The target was a bacterial protein containing a 4-oxalocrotonate tautomerase domain. Its binding site lay mostly on two helical stretches, one rich in acidic side chains and the other mixing small hydrophobic residues with charged ones. The binder was a nanobody (VHH).

Target sequence: MPIVDIELVAGDPEEGRGQLQALVDELGDLFGSEPGGTWVKLRATDPAGYAENQVVAGEYRPTFVNVQRLRLPHRDERRREMAAVAEIVARTLNRRRENVHVLYAPPAEGRIGFGGELA

Starting nanobody: EVQLVESGGGQVETGGSLRLSCQASGSTSSILFMAWFRQRPGKEREFVATITFRGGTKTYGSSVKGRFTISRDNAKSTVYLQMNSLKPEDTAVYYCYAFSYDGESWGQGTQVTVSS

The two are predicted to dock like this:
């Protein structure tokens, strides 16, 4: 079930789309998903609409990853999974790992519906 | 921890083939995926191919897709890179890489030289 939102700061609005299937397949393997069980949404943010405090305009290459799961892994497993997500995203999207930032959303159990059925 | 030993590098003519091997030892049950990277002269290390251990998903860098094949020995923690239709721009040091719950490991690298 994991839903993964990935936002690239990139001048090319289609950057990363050629690698999208490989990315979702690797993440699915990481999460142990059955086919169709991991979902990735990829979007690019124009660098003109992105800024960092006290950094003059320059080369901005961050990637923001939001991971939504029904239940979160235990703390130690979550730490390792987060590291793996960052590595997979960085390698697949040709980004430096230190510029890939992963956030886990609160667990979705009891708050998400699939096709109108509460999970 | 995981130790990696590459083999199979060498010199080959344009259009030729080579097969690289990487044997993992140590705590290999914790490996999530293994990969090949390469470093061409004067360039940064770049991704070549990866294979996940759980699902067997294979991913390739755009410059090698269709020419290189990564595979894994089912009975061993050994990963292969079959390199076909080699070009001079494939000349590089090829590094085996493993990502595991215990951390990351790199091999020492094996030289591949493709002559015209």
């Amino acid at each position: 079930m994991p839903i993964v939102d990935i936002e690239l700061v990139a001048g090319d609005p289609e950057e990363g789309r050629g690698q999208l299937q490989a990315l979702v397949d690797e993440l699915g393997d990481l999460f142990g998903s059955e086919p169709g069980g991991t979902w990735v949404k990829l979007r690019a943010t124009d660098p003109a609409g992105y800024a960092e405090n006290q950094v003059v305009a320059g080369e901005y290459r961050p990637t923001f990853v939001n991971v939504q799961r029904l239940r979160l892994p235990h703390r130690d497993e979550r730490r390792r999974e987060m590291a793996a997500v960052a590595e997979i995203v960085a390698r697949t999207l040709n980004r430096r790992r230190e510029n890939v930032h992963v956030l886990y959303a609160p667990p979705a159990e009891g708050r998400i519906g699939f096709g109108g059925e509460l999970a | 921890e995981v130790q990696l030993v590459e083999s199979g590098g060498g010199q080959v003519e344009t259009g030729g083939s080579l097969r690289l091997s990487c044997q993992a030892s140590g705590s290999t049950s914790s490996i999530l995926f293994m990969a090949w990277f390469r470093q061409r002269p004067g360039k940064e290390r770049e991704f070549v191919a990866t294979i996940t251990f759980r699902g067997g998903t294979k991913t390739y860098g755009s410059s090698v897709k269709g020419r290189f094949t990564i595979s894994r020995d089912n009975a061993k923690s050994t990963v292969y890179l079959q390199m076909n239709s080699l070009k001079p721009e494939d000349t590089a040091v090829y590094y085996c890489y493993a990502f595991s719950y215990d951390g990351e490991s790199w091999g020492q690298g094996t030289q591949v030289t493709v002559s015209s």

All structures here were modeled, and every binding outcome was predicted from them rather than measured. Residues are numbered sequentially along each chain, without an antibody numbering scheme.

At the start, the nanobody's CDR2 loop met the target's acidic D25, E26 and D29. CDR1 rested on target E87 and I88, CDR3 lay along the stretch from R80 to E87, and the binder's framework residue F47 touched target R91. A script chose the mutations, making each variant from the best design so far, the incumbent.

## Variant 1: positions 33, 54 and 99

The first variant combined F to Y at position 33, R to E at position 54 and F to K at position 99. It was predicted to impair binding severely.

Binder F33 had rested on target E87 and I88, and binder F99 on A83, A84 and E87, while binder R54 donated a hydrogen bond to the backbone of target D29. The variant had no reliable modeled position. Lysine beside alanines and glutamate beside an acidic helix were both plausible liabilities, but their effects could not be separated.

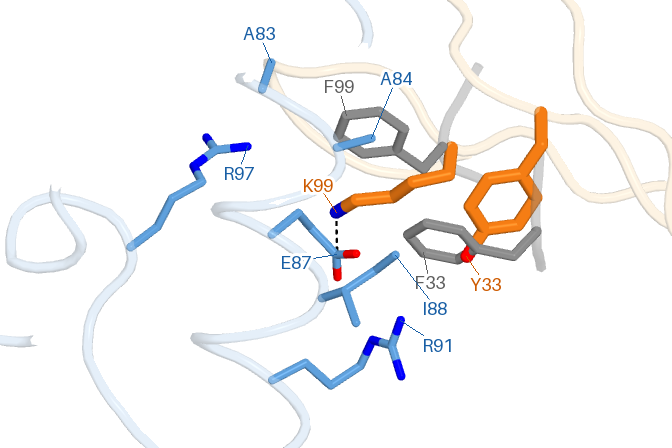
F to K at position 99 and F to Y at position 33 near target A83, A84, E87 and I88, with old side chains gray, new ones orange and target residues blue. Dashes in these pictures mark polar contacts in a single prediction; some don't hold up in repeat predictions, and the text doesn't count them.

## Variant 2: position 56

G to R at position 56 was disfavored by the calculation. The glycine had only grazed target D29, and with arginine the nanobody could not be placed confidently. An opposite charge nearby was apparently not enough to make arginine useful.

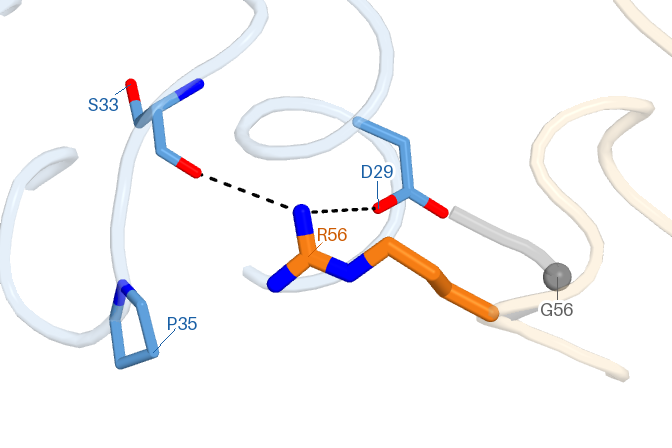
G to R at position 56, with target D29, S33 and P35.

## Variant 3: position 99

Changing F to M at position 99 was expected to enhance affinity, and this variant became the incumbent.

Methionine kept the contacts with target A83 and A84 but left E87. Elsewhere, binder L32 reached target L30, binder F33 reached A84, and binder T50 gained a hydrogen bond to R91, although binder R54 lost its bond to the D29 backbone. A flexible hydrophobic side chain may have let the neighboring loops settle differently.

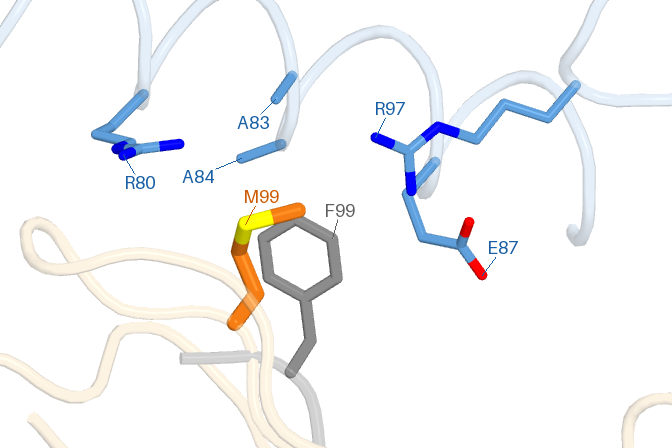
F to M at position 99, with target A83, A84 and E87.

## Variant 4: positions 97, 101 and 102

Y to I at position 97, Y to N at position 101 and D to F at position 102 were together expected to reduce affinity sharply.

Binder Y97 had leaned on target E87, and binder Y101 had packed against and hydrogen-bonded with both E77 and R80. Binder D102 had only skimmed R80. No dependable complex emerged, so the loss of two aromatic contacts was only a possible explanation.

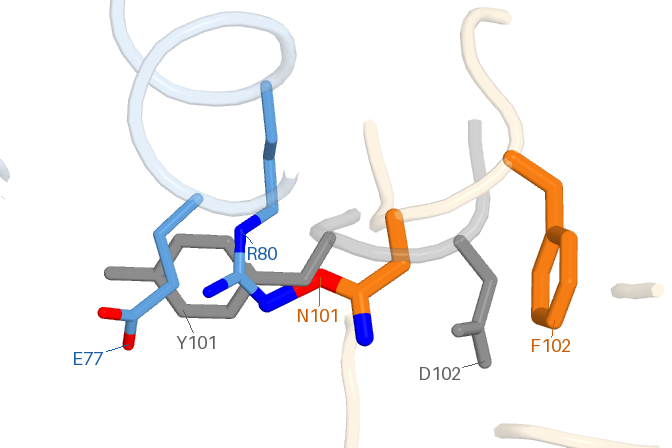
Y to N at position 101 and D to F at position 102, with target E77 and R80.

## Variant 5: position 33

The calculation strongly disfavored F to W at position 33. The incumbent's phenylalanine sat against target A84, E87 and I88, whereas the tryptophan variant had no clear placement. Being aromatic was not sufficient, which suggested that this spot suited phenylalanine's particular size and nonpolar ring.

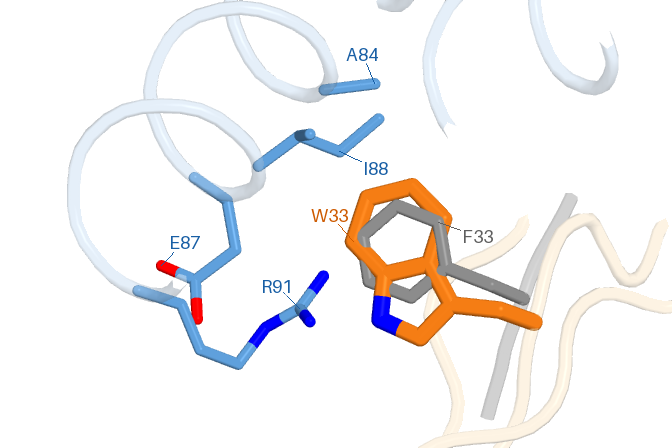
F to W at position 33, with target A84, E87, I88 and R91.

## Variant 6: position 32

L to N at position 32 was predicted to impair binding greatly. Binder L32 had made a hydrophobic contact with target L30. A polar amide would probably be a poor partner for that leucine, though the new complex was too uncertain to show what happened.

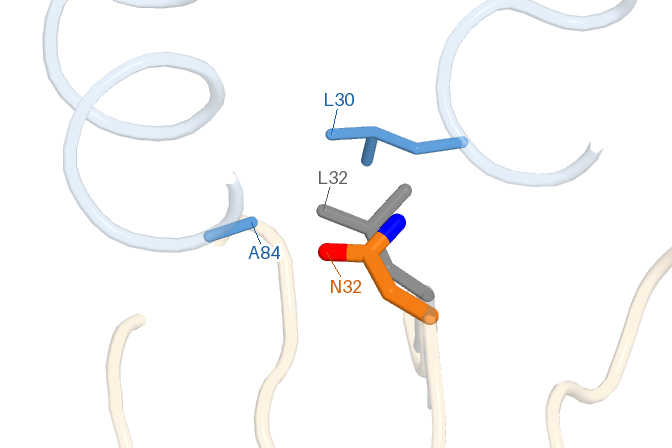
L to N at position 32, with target L30 and A84.

## Variant 7: positions 33 and 55

F to W at position 33 came with G to D at position 55, and the pair was strongly disfavored by the calculation.

There was no trustworthy model of the new contacts. The tryptophan had already been costly alone, where it replaced the ring lying on target A84, E87 and I88. Binder G55 had brushed target D29, so aspartate might have added charge repulsion.

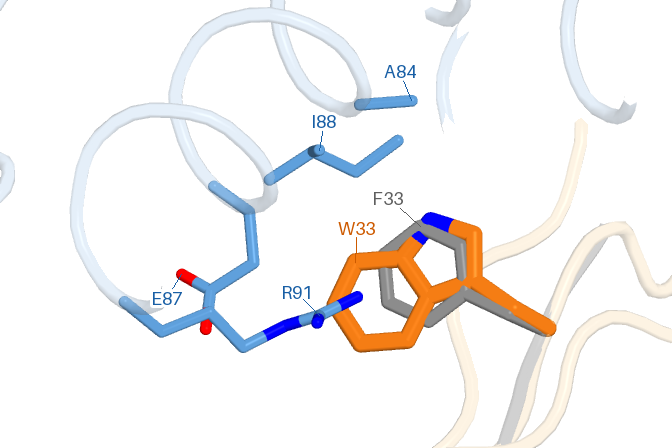
F to W at position 33, with the variant laid onto the earlier design's pose beside target A84, E87 and I88.

## Variant 8: positions 52, 99 and 101

This variant carried T to Y at position 52, M to F at position 99 and Y to L at position 101. It was predicted to improve binding and took over as incumbent, with the original F99 restored.

Like the threonine, binder Y52 packed against target E26 and D29, but its hydrogen bond went to E26 instead of D29. Target D29 now bonded to the backbones of binder G55 and G56, a useful arrangement because backbone NH groups are good partners for a carboxylate.

Binder F99 regained target E87, and framework F37 reached target R91. Binder L101 still lay against R80, without the tyrosine's hydrogen bonds or its E77 contact. CDR1 let go of target L30, A84 and I88. The interface seemed to shift toward CDR2, although this variant alone could not assign credit.

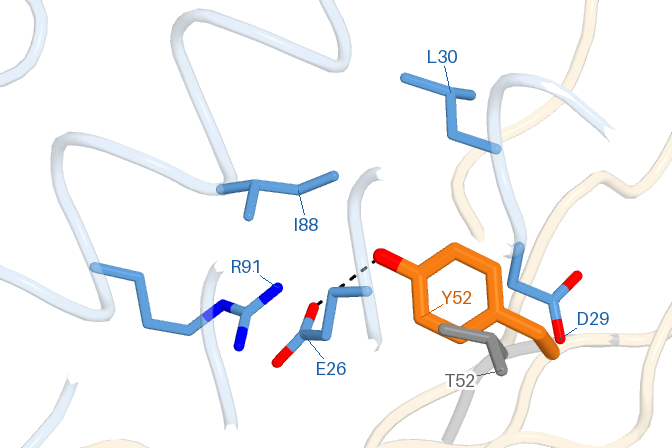
T to Y at position 52, with target E26, D29, L30 and I88.

## Variant 9: position 52

The reverse mutation, Y to T at position 52, was expected to reduce affinity substantially.

Threonine recovered its hydrogen bond to target D29, but the backbone bonds from binder G55 and G56 disappeared, as did the contact between binder F37 and target R91. Gains elsewhere, including a salt bridge from binder E44 to target R96, did not compensate. This isolated position 52 as important, perhaps because a ring there held the loop where its backbone could engage D29.

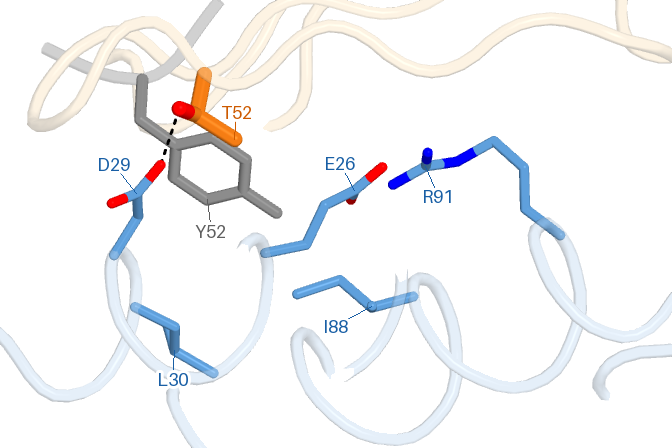
Y to T at position 52, with target E26, D29, I88 and R91.

## Variant 10: position 55

With G to R at position 55, binding was predicted to be badly impaired. The glycine's backbone had bonded to target D29, and the variant could not be docked with confidence. Glycine can adopt backbone angles that other residues find difficult, so this turn may have resisted a side chain of either charge.

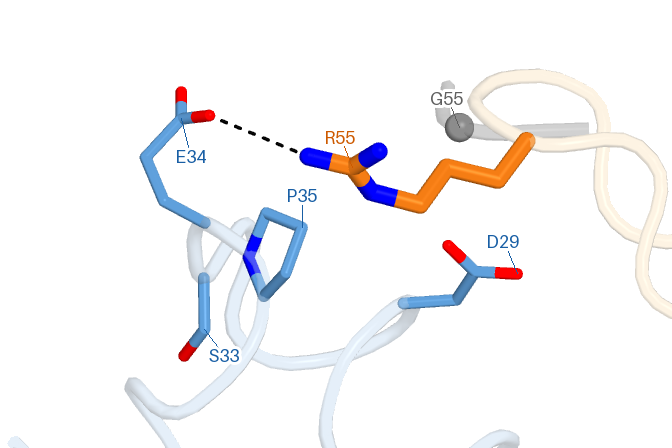
G to R at position 55, with target D29, S33, E34 and P35.

## Variant 11: positions 33, 59 and 99

F to Q at position 33, T to K at position 59 and F to P at position 99 were heavily disfavored as a set.

The mutations removed both phenylalanine rings from target E87, one of which had also covered A83 and A84. They also removed binder T59, which had touched target A22 and hydrogen-bonded to E26. Lysine could in principle pair with E26, but no convincing complex supported that idea.

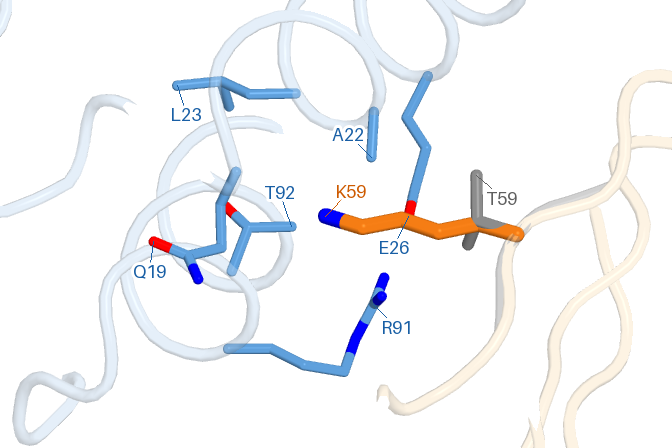
T to K at position 59, with the variant laid onto the earlier design's pose near target A22, E26 and R91.

## Variant 12: positions 56 and 57

Pairing G to F at position 56 with T to S at position 57 was expected to reduce affinity greatly.

Both original residues had hydrogen-bonded to target D29, with binder T57 using its backbone and side chain while also lying against target D25. The variant's placement was unresolved. Losing threonine's methyl group, adding a bulky ring to the turn, or both could have disturbed this network.

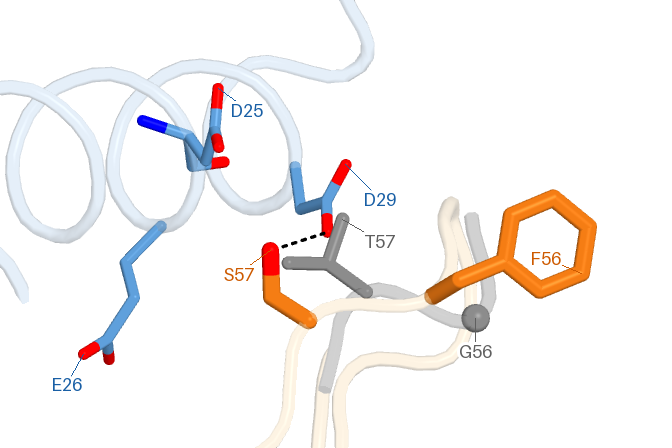
T to S at position 57 and G to F at position 56, with target D25, E26 and D29.

## Variant 13: positions 32 and 54

L to Y at position 32 and R to Y at position 54 were jointly predicted to impair binding severely. In the incumbent, binder L32 scarcely reached target L30, and binder R54 rested on target G32. These modest contacts did not explain so large an effect, and the variant gave no reliable structure to inspect.

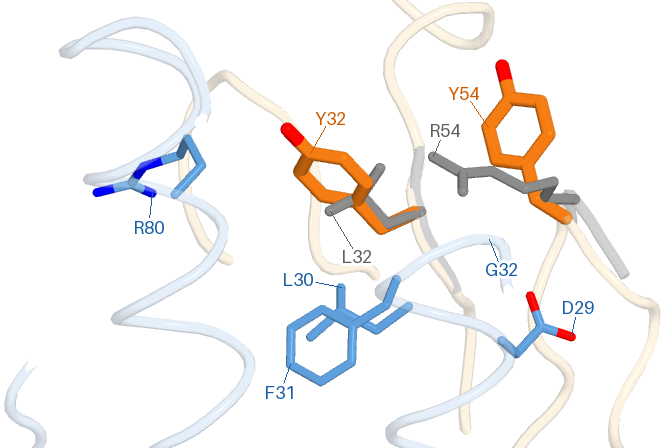
R to Y at position 54 and L to Y at position 32, with the variant laid onto the earlier design's pose near target D29, L30 and G32.

## Variant 14: positions 101 and 103

L to A at position 101, together with G to W at position 103, was strongly disfavored by the calculation.

Alanine preserved leucine's contact with target R80. Binder G103 had grazed R80, while the tryptophan found no lasting partner, and binder T50 gained a hydrogen bond to target R91. The contacts did not account for the outcome, though replacing glycine might have strained CDR3.

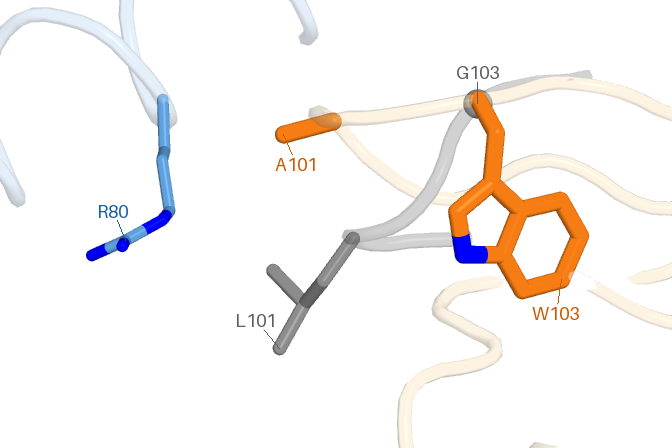
L to A at position 101 and G to W at position 103, with the old binder laid onto the new pose beside target R80.

## Variant 15: positions 50, 56 and 101

Next came T to I at position 50, G to P at position 56 and L to G at position 101. The combination was expected to reduce affinity sharply.

Position 50 stayed marginally in touch with target E26 and R91. Proline, which has no backbone NH, lost the bond to target D29, and neighboring binder G55 lost its bond too. Binder G101 only brushed target R79 and R80, while binder F33 and F37 left E87 and R91. New contacts from binder Y52 and T57 apparently could not offset these losses.

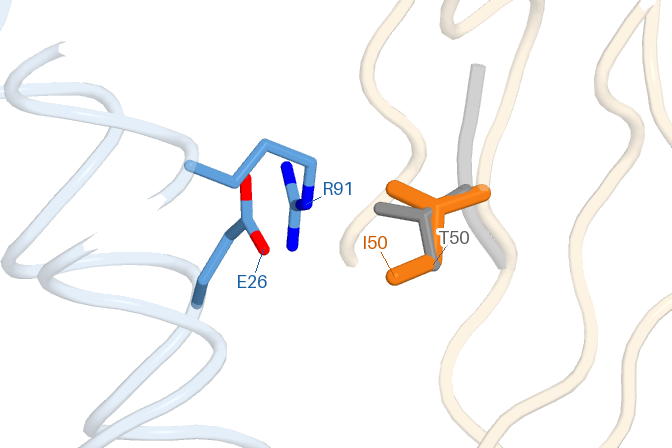
T to I at position 50, with target E26 and R91.

## Variant 16: positions 56 and 59

G to S at position 56 plus T to S at position 59 was predicted to impair binding by a wide margin.

Binder G56 had bonded to target D29, and binder T59 had engaged A22 and E26. Serine could chemically supply either hydrogen bond, yet no well-defined complex resulted. Glycine's backbone freedom or threonine's methyl group may therefore have mattered as well.

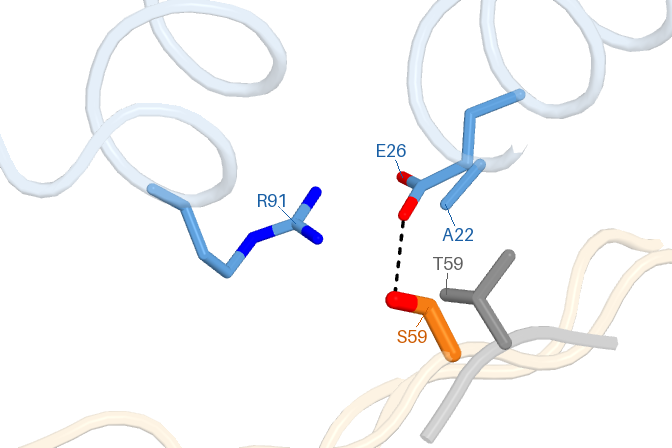
T to S at position 59, with target A22, E26 and R91.

## Variant 17: positions 52 and 101

Y to F at position 52, together with L to A at position 101, was favored by the calculation and became the incumbent.

Phenylalanine gave up the hydrogen bond to target E26, kept the packing against E26 and D29, and added a contact with I88. Alanine still touched target R80. The ring at position 52 thus seemed more important than its hydroxyl, although neither mutation was tested alone.

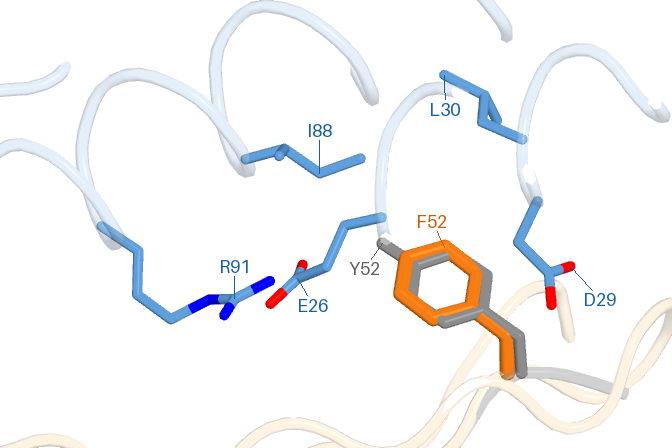
Y to F at position 52, with target E26, D29, L30 and I88.

## Variant 18: positions 32 and 56

Combining L to I at position 32 with G to R at position 56 was expected to reduce affinity. Isoleucine kept a faint contact with target L30 and lost an equally faint one with A84. Arginine preserved the backbone bond to target D29 but added no salt bridge. These small differences left the result unexplained.

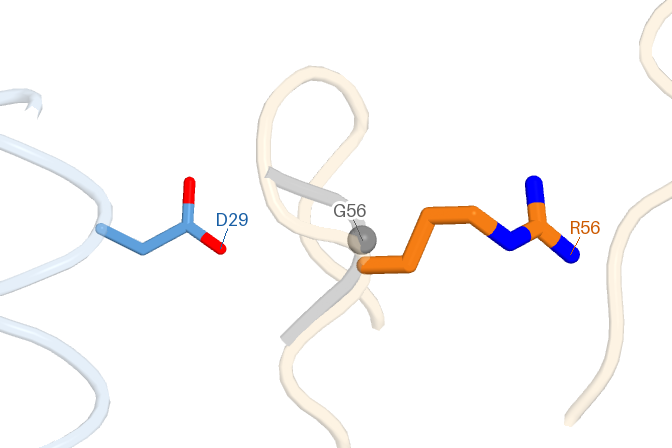
G to R at position 56, with target D29.

## Variant 19: positions 56 and 102

G to R at position 56 and D to E at position 102 were together predicted to impair binding.

Neither acid at position 102 engaged the target consistently. Binder R56 kept the backbone bond to target D29, but binder G55 lost its own, and binder R54 left target G32. Binder F52 and T57 gained contacts with target L30 and E26, respectively. All three variants with arginine at position 56 were disfavored, suggesting that the turn preferred glycine.

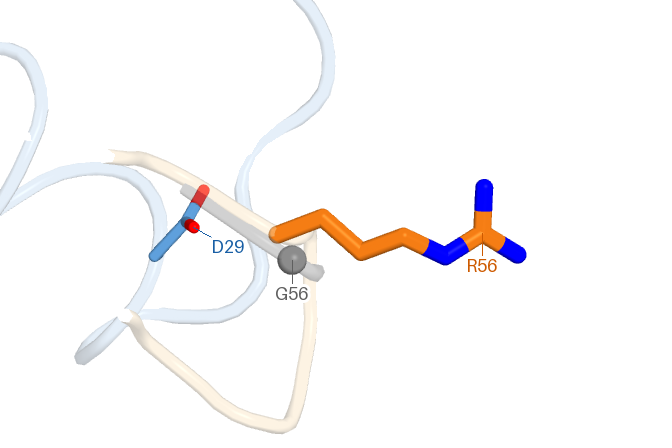
G to R at position 56, shown beside target D29.

## What this target wants

The best design overall was variant 17, which was predicted to bind far better than the starting nanobody and had a confidently modeled interface. Its net mutations were T to F at position 52 and Y to A at position 101.

Final nanobody: EVQLVESGGGQVETGGSLRLSCQASGSTSSILFMAWFRQRPGKEREFVATIFFRGGTKTYGSSVKGRFTISRDNAKSTVYLQMNSLKPEDTAVYYCYAFSADGESWGQGTQVTVSS

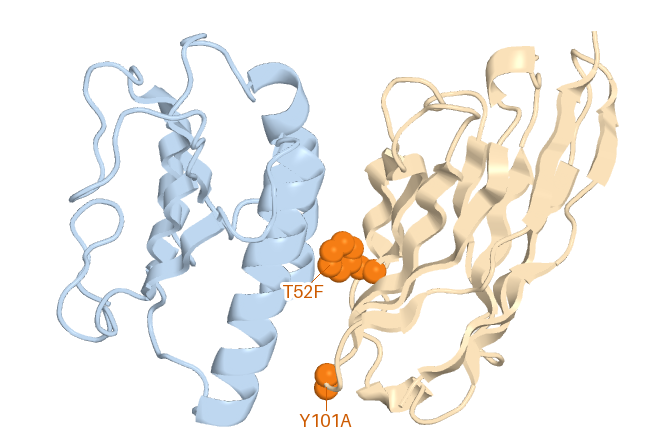
The whole final complex, with the target pale blue, the binder pale orange and the side chains that differ from the start as orange spheres.

On the acidic helix, the predictions favored an aromatic ring followed by a loop rich in hydrogen bond donors. Binder F52 packed against target E26 and D29 and reached across to I88. Binder G55, G56 and T57 surrounded D29 with hydrogen bonds, while binder T59 bonded to E26 and binder R54 rested on target G32.

On the other helix, they favored hydrophobic packing: binder F33 on target E87, binder F99 over A83, A84 and E87, and framework F37 and F47 against R91. Methionine also suited position 99 in an earlier design, and alanine sufficed at position 101 beside target R80. Binder T50 added a hydrogen bond to target R91, and binder E104 a salt bridge to R97.

The predictions argued against replacing the glycines at binder positions 55 and 56, even with arginine near an acid, and against tryptophan at position 33 or asparagine at position 32. Serine at position 57 or 59, and lysine or proline at position 99, appeared only in disfavored combinations, so the evidence against them was weaker. Overall, the calculation favored well-fitted rings and an intact glycine turn over added positive charge.